The target is a bacterial DUF4258 domain-containing protein.

Target sequence: MVKRKSLRPAKEPNLMQKIRVALASGDYLDTVHASERQAERNITAPEYEYVLKHGWHEASKDRLDESYDAWNYAIRGRTLEQRELRVIVSFDPAGLLIITVIDLEVA

Starting nanobody (VHH), numbered sequentially along the chain: QVQLQESGGGLVQAGGSLRLSCAVSGITDGKYFGYWYRQAPGKQRELVAIILTSGGANYADSAKGRFTISRDNTKNTVYLQMDNLKPEDTAVYYCNALHGGVKYWGQGTQVTVSS

Predicted starting complex, target first:
């Protein structure tokens, strides 16, 4: 099997710091999909914000969204109640986008 | 100070179209998330569409395929093109902008779709 080289934009340097800055300034939004997943799993904004602040970059789960030529980054961690979440984020010039929130305890 | 002014609402027959406009003033760098919400009488306010600084759009299921959100950064204006309108689309439509951690609301514009 031949591994294919692809043209990709560079990933964000200092990803976790950029996320924390966006959360602190309030320059972030839930997409419609992220909001629907939150409702399905009873995941609250404080819960996924905690994971974004204190979790780790699960780089193997990053995916390039070719429609926007932009990386979706996976941030993994546990809430204070010990729920394990994967939060998928991306960036816009206006701030951080919450693409989806995955409850890993249910999967 | 940031101000949002909606326009373009009105009365339209089912199957018709309207284009809503939202003039955004006070955000000179153009870096904001734009939104359209709507609220029908007796119902909760619901998100219709989001537009990113880049022009990327995100839609609620109720709007997909019939509504198009867009923005013109030279006029600092956000639009909602609504096609194939139905009586259940009757609502007050609100424009929002999220900038600098603050969500700004317009006054709303009434859309009424007659059968």
């Amino acid at each position: 099997m031949v591994k294919r080289k692809s043209l990709r934009p560079a990933k964000e340097p200092n990803l976790m710091q950029k996320i924390r800055v966006a959360l602190a300034s309030g320059d972030y939004l839930d997409t419609v999909h992220a909001s629907e997943r939150q409702a399905e799993r009873n995941i609250t904004a404080p819960e996924y914000e905690y994971v974004l602040k204190h979790g780790w970059h699960e780089a193997s789960k990053d995916r390039l969204d070719e429609s926007y030529d932009a990386w979706n980054y996976a941030i993994r961690g546990r809430t204070l109640e010990q729920r394990e979440l994967r939060v998928i984020v991306s960036f816009d010039p206006a701030g951080l986008l919450i693409i989806t929130v995955i409850d890993l305890e249910v999967a | 100070q940031v101000q949002l002014q909606e326009s373009g609402g009105g009365l339209v027959q089912a199957g018709g179209s309207l284009r809503l406009s939202c003039a955004v003033s006070g955000i000179t760098d153009g870096k904001y998330f734009g939104y359209w919400y709507r609220q029908a009488p007796g119902k909760q306010r619901e998100l219709v569409a989001i537009i990113l600084t880049s022009g990327g759009a995100n839609y609620a299921d109720s709007a997909k395929g019939r509504f198009t959100i867009s923005r013109d950064n030279t006029k600092n204006t956000v639009y909602l093109q609504m096609d194939n309108l139905k009586p259940e689309d009757t609502a007050v439509y609100y424009c929002n902008a999220l900038h600098g951690g603050v969500k700004y609301w317009g006054q709303g514009t009434q859309v009424t779709v007659s059968s």

All structures and binding outcomes here were computed rather than measured.

The first mutant was F33I. The binder's Phe33, in CDR1, lay against the target's Tyr28, Leu29, Asp92, Ala94, Gly95 and Leu97. Against the template (the best design so far, here the starting one), F33I likely lost on binding by a wide margin. No reliable binding mode emerged, perhaps because isoleucine could not cover this largely nonpolar patch as a flat ring did.

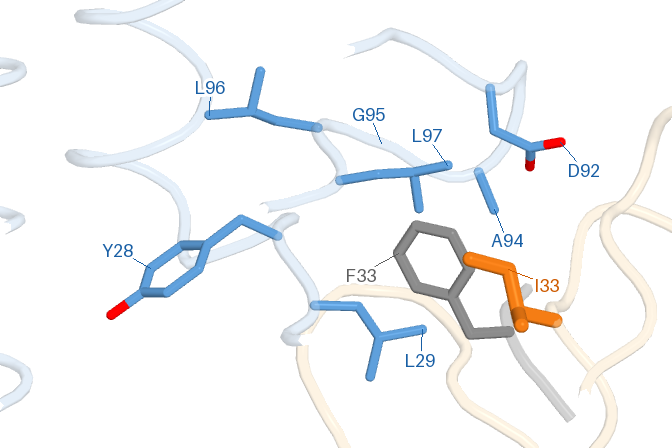
F33I near target Leu29, Asp92 and Leu97, with the old side chain gray, the new one orange and target residues blue. The close-ups each come from a single predicted structure, whose polar contacts are dashed; the text goes by what most predictions agree on, which may be fewer bonds.

A57Y/Y59I changed two CDR2 residues that only grazed the target, Ala57 at Tyr68 and Tyr59 at Val32. The pair had a roughly neutral influence on predicted binding, and the template stayed. Both new side chains remained just as peripheral.

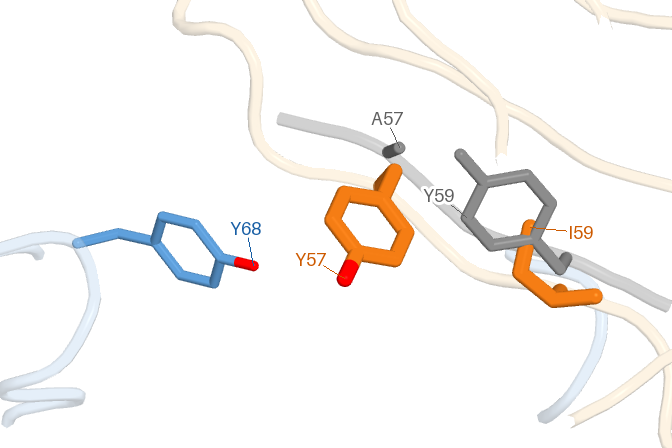
A57Y/Y59I with target Tyr68.

F33L put leucine in place of the ring resting on the target's Leu29 and Leu97. The model expected binding to fall. The complex could not be placed with confidence, suggesting that hydrophobicity alone was not enough here.

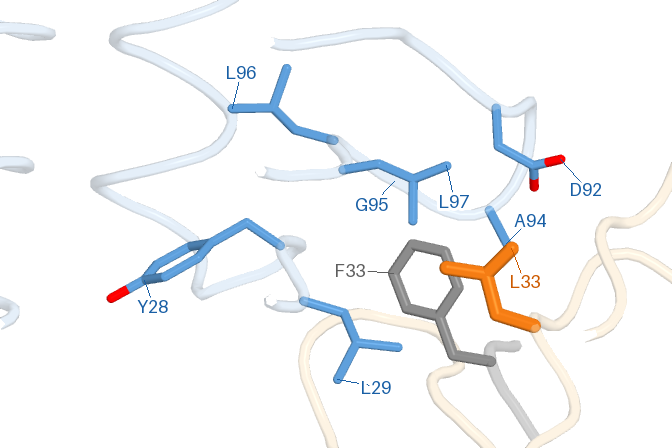
F33L with target Tyr28, Leu29 and Leu97.

L52E/Y59H replaced CDR2's Leu52, which touched the target's Leu97, along with the peripheral Tyr59. Were the binder to take on both, the predicted result would be a large loss of binding. The pose became uncertain. Glutamate may have been repelled by the target's nearby Asp92, though His59 could also have contributed.

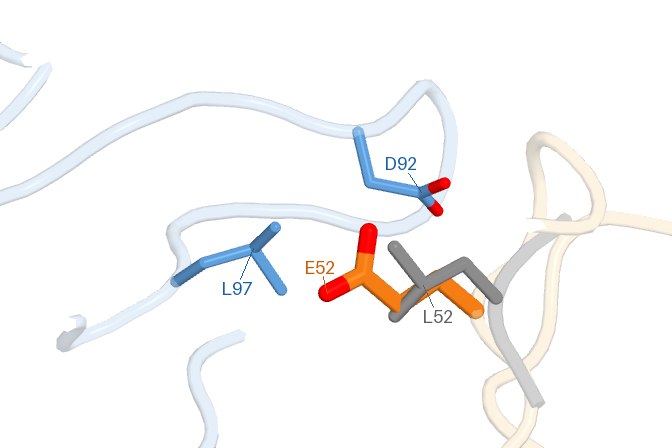
L52E, laid onto the template's pose, with target Asp92 and Leu97.

I50D put an acid at CDR2's Ile50, which leaned on the target's Leu29. Predicted binding deteriorated. No dependable pose was found, plausibly because burying a carboxylate against leucine costs hydration and offers nothing in return.

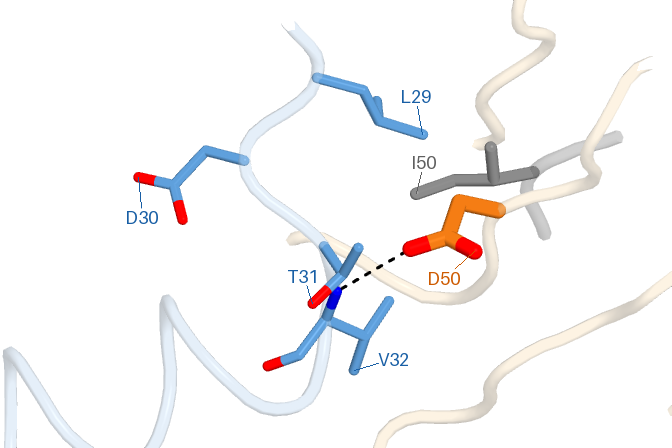
I50D with target Leu29, Asp30 and Thr31.

F33H tried a smaller, more polar ring where Phe33 met the target's Leu29, Ala94 and Leu97. It was predicted to be strongly unfavorable for binding. Without a settled pose to inspect, the simplest inference was that the patch needed a nonpolar ring, not just any ring.

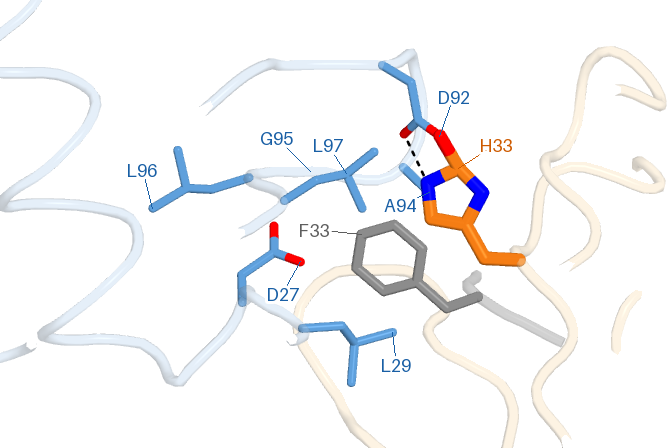
F33H with target Leu29, Asp92 and Leu97.

A57Y/N58D combined replacements at Ala57, on the fringe near the target's Tyr68, and Asn58, which hydrogen-bonded to the backbone of target Val32. Against the template, this mutant likely won on binding, and it became the new template. Asp58 bonded to the backbone of both Val32 and His33 and nestled against Val32, while Tyr57 stayed marginal. The binder's Leu98 also picked up target Tyr28 and Leu29, although Ile50 let go of Leu29. A carboxylate suits the backbone NH groups exposed at the start of a helix, making Asp58 the likelier contributor, but the pair was not separated here.

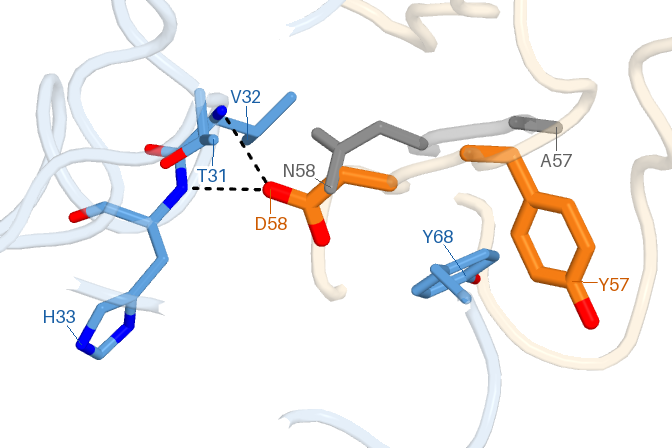
A57Y/N58D with target Val32, His33 and Tyr68.

F33I/T53P altered both the Phe33 ring and CDR2's Thr53, which touched the target's Pro93 and hydrogen-bonded to Asp92 through backbone and side chain. The combination heavily disfavored binding in the prediction and gave no trustworthy pose. Proline has neither a backbone NH nor a hydroxyl to offer Asp92, but F33I had already done badly alone, so the cost of proline was unclear.

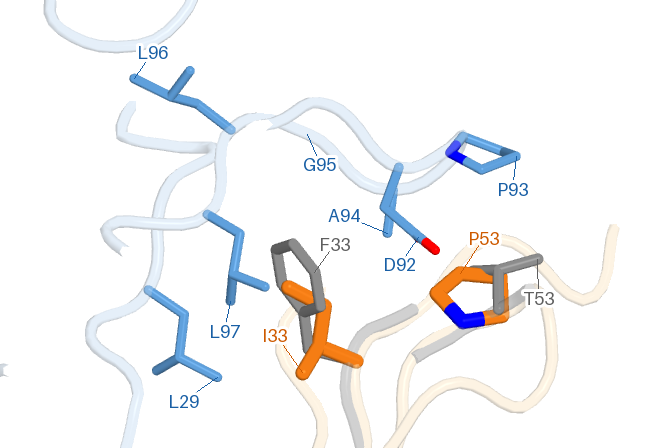
F33I/T53P, laid onto the template's pose, with target Asp92, Pro93 and Leu97.

L52N swapped the leucine touching target Leu97 for a polar residue of similar size. The model expected binding to fall steeply and could not settle on a pose. The amide presumably gave up the nonpolar contact without finding a well-placed partner.

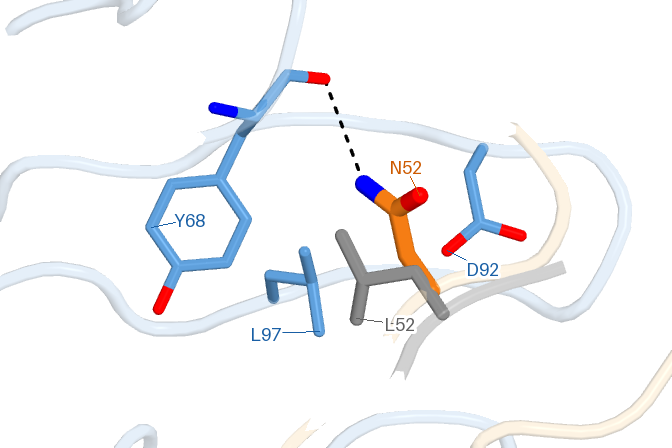
L52N with target Asp92 and Leu97.

Y59T/L98W changed Tyr59, still at the edge of target Val32, and CDR3's Leu98, now against target Tyr28 and Leu29. Were the binder to adopt both, the expected result would be much weaker binding. No convincing complex formed. Tryptophan may have been too bulky for the space, though Thr59 could not be cleared of blame.

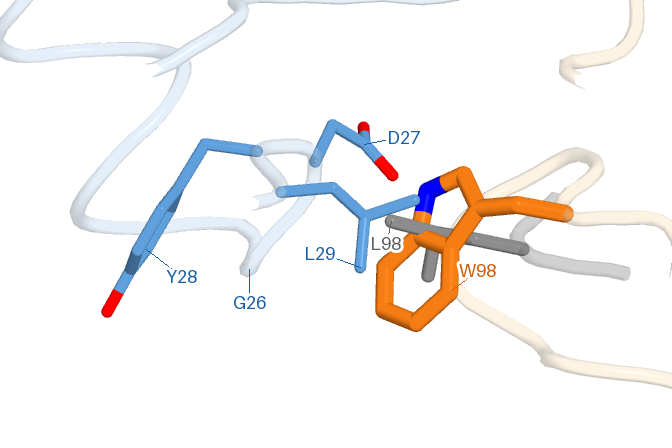
L98W with target Asp27, Tyr28 and Leu29.

Y59I on its own replaced the tyrosine that skimmed the target's Val32. Predicted binding improved greatly, and the mutant became the template. Ile59 itself still hardly reached Val32, but the binder's Asp58 gained contact with target Thr31, and framework Asp61 now met target Glu36, including through a backbone hydrogen bond. The effect looked indirect, perhaps a reseating of this stretch of the binder. Since A57Y/Y59I had been neutral alongside Asn58, the benefit seemed to depend on Asp58.

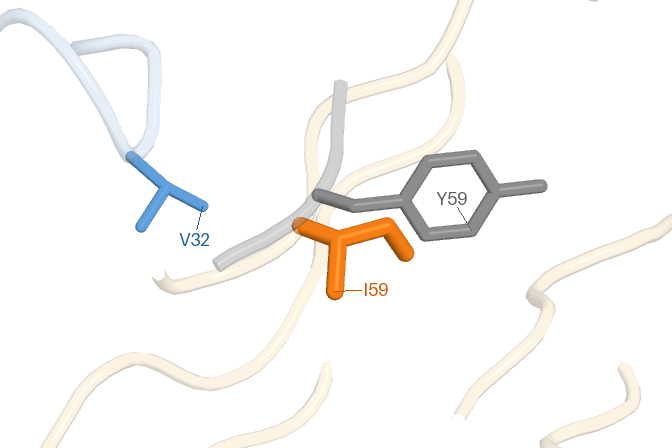
Y59I with target Val32.

L52T put a small, branched alcohol where Leu52 contacted the target's Leu97. It was predicted to be favorable for binding and was carried forward. Thr52 sat against target Asp92 and hydrogen-bonded to it, and the binder's Ser54 added a bond to the same residue. Phe33 also reached target Leu96, and Ile50 regained Leu29. Given the result with asparagine, polarity alone was not the explanation; threonine probably held its hydroxyl at just the right distance.

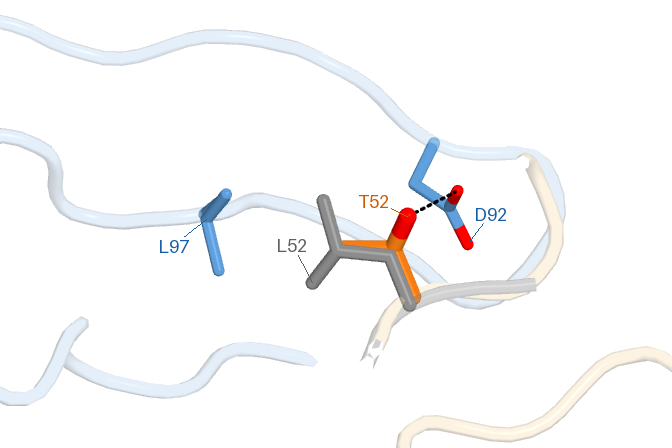
L52T with target Asp92 and Leu97.

D58N restored the original amide where Asp58 touched the target's Thr31 and Val32 and bonded to the Val32 and His33 backbone. Against the template, it likely lost badly on binding, and the pose was no longer well defined. This single replacement isolated the value of Asp58, whose charged, doubly accepting group probably capped the target helix better than an amide could.

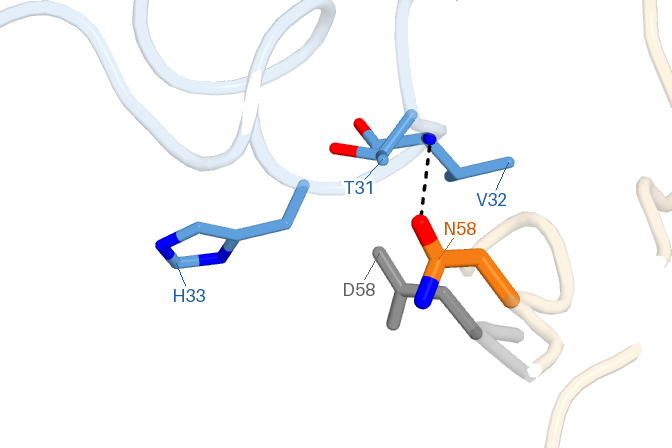
D58N with target Thr31, Val32 and His33.

Y35N/I50K replaced CDR1's Tyr35 and CDR2's Ile50, both of which lay on the target's Leu29, with Ile50 also touching Thr31. The pair strongly disfavored modelled binding and left no credible pose. Either replacement, or both, could have stripped Leu29 of its nonpolar cover.

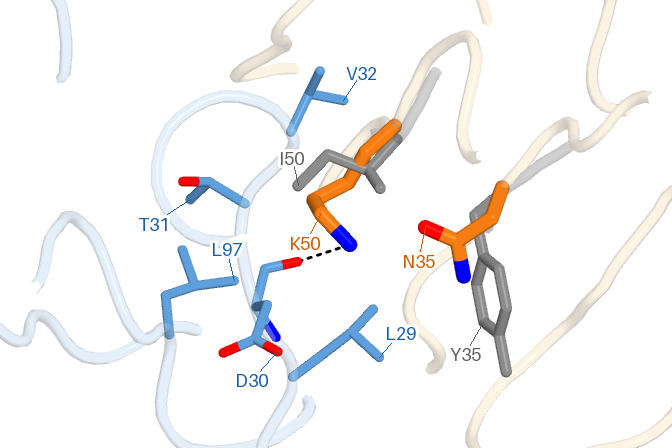
Y35N/I50K with target Leu29, Asp30 and Thr31.

Y32G removed a CDR1 side chain that only brushed the target's Ala94. The model expected binding to fall. Gly32 remained marginal, but neighboring Phe33 lost target Leu96. The tyrosine may have steadied the loop that presents Phe33, whereas glycine left it more flexible.

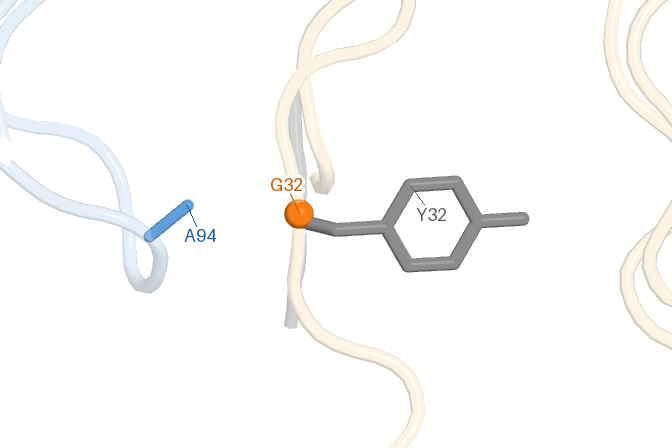
Y32G with target Ala94.

L98S shortened the CDR3 leucine that rested on the target's Tyr28. Were the binder to take it on, the computed result would be a major loss of binding. Ser98 made no lasting contact, and Phe33 traded target Leu96 for Tyr28. Serine was probably too small and polar to fill leucine's place.

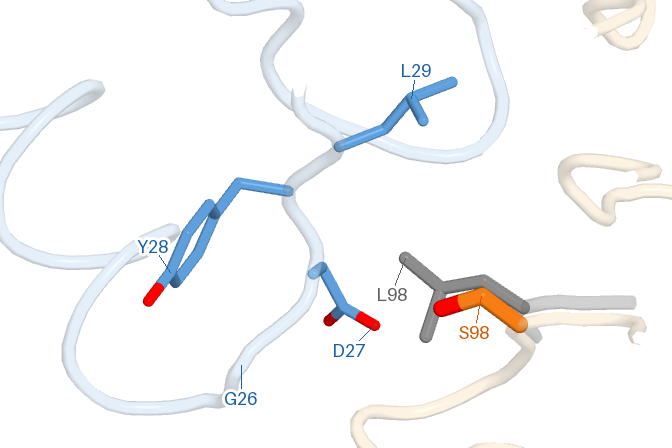
L98S with target Tyr28 and Leu29.

F33R put a long cation in place of the ring spanning the target's Leu29, Asp92 and Ala94 through Leu97. Predicted binding deteriorated sharply. The binder docked differently, with Arg33 against target Gly26 and Tyr28 and bonded to the Tyr28 backbone. Even with Asp92 nearby, the original patch apparently did not accommodate the charge.

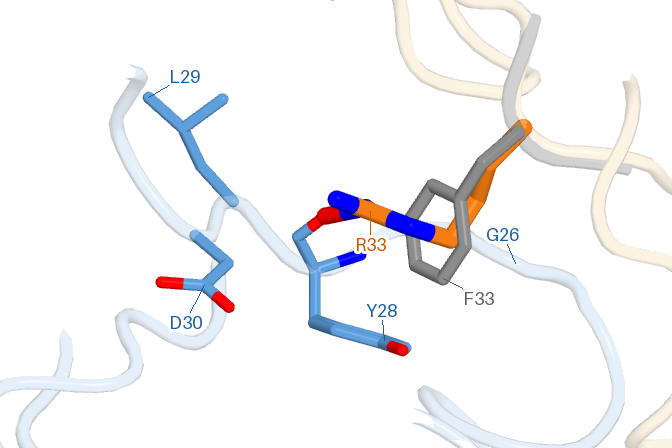
F33R, with the old binder laid onto the new pose, near target Gly26, Tyr28 and Leu29.

I50V/G100R trimmed Ile50, which touched target Leu29 and Thr31, and enlarged CDR3's Gly100, whose backbone bonded to target Asp27. The pair was predicted to be highly unfavorable for binding. Val50 kept Leu29 but lost Thr31, while Arg100 lost the backbone bond and made only glancing contact with Asp27, with no salt bridge. Either loss could have mattered.

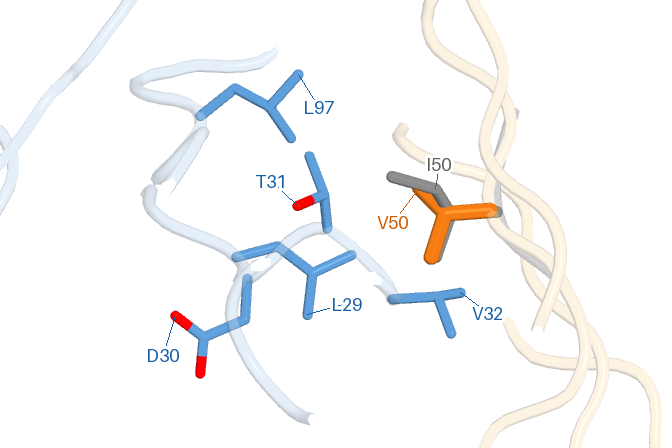
I50V with target Leu29 and Thr31.

The best design overall was therefore the template carrying L52T/A57Y/N58D/Y59I, which had a confidently modelled interface and was predicted to bind far better than the starting nanobody.

Final sequence: QVQLQESGGGLVQAGGSLRLSCAVSGITDGKYFGYWYRQAPGKQRELVAIITTSGGYDIADSAKGRFTISRDNTKNTVYLQMDNLKPEDTAVYYCNALHGGVKYWGQGTQVTVSS

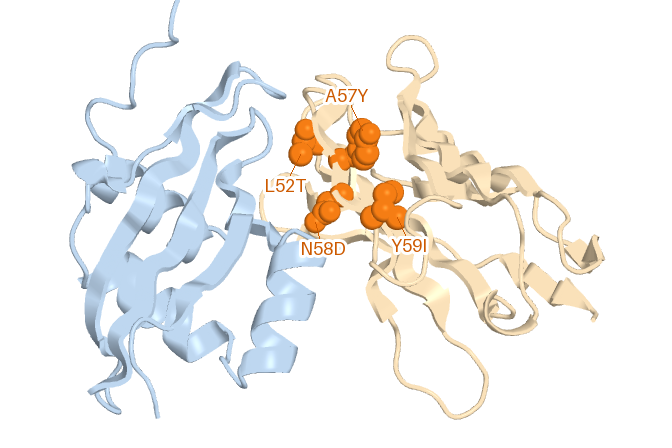
The final complex, with the target pale blue, the binder pale orange and side chains that differ from the start as orange spheres.

For this target, the predictions favored a nonpolar core flanked by precise hydrogen bonds. The core was the binder's Phe33 on target Leu29 and Ala94 through Leu97, supported by Tyr35 and Ile50 on Leu29 and by Leu98 on Tyr28. On one flank, target Asp92 was best served by the small hydroxyl residues Thr52, Thr53 and Ser54. On another, the target's Val32 and His33 backbone wanted aspartate at binder position 58, ideally followed by isoleucine, with framework Leu47 against Val32 and Asp61 forming a salt bridge to Arg37. The backbone of binder Gly100 and Gly101 held target Asp27.

The predictions argued against any of the tested substitutes for Phe33, an acid at 50, asparagine at 52 or 58, serine at 98 and glycine at 32. Proline at 53, glutamate at 52, tryptophan at 98, arginine at 100 and the other replacements at 35, 50 and 59 were tested only in pairs, so they remained suspect rather than individually ruled out.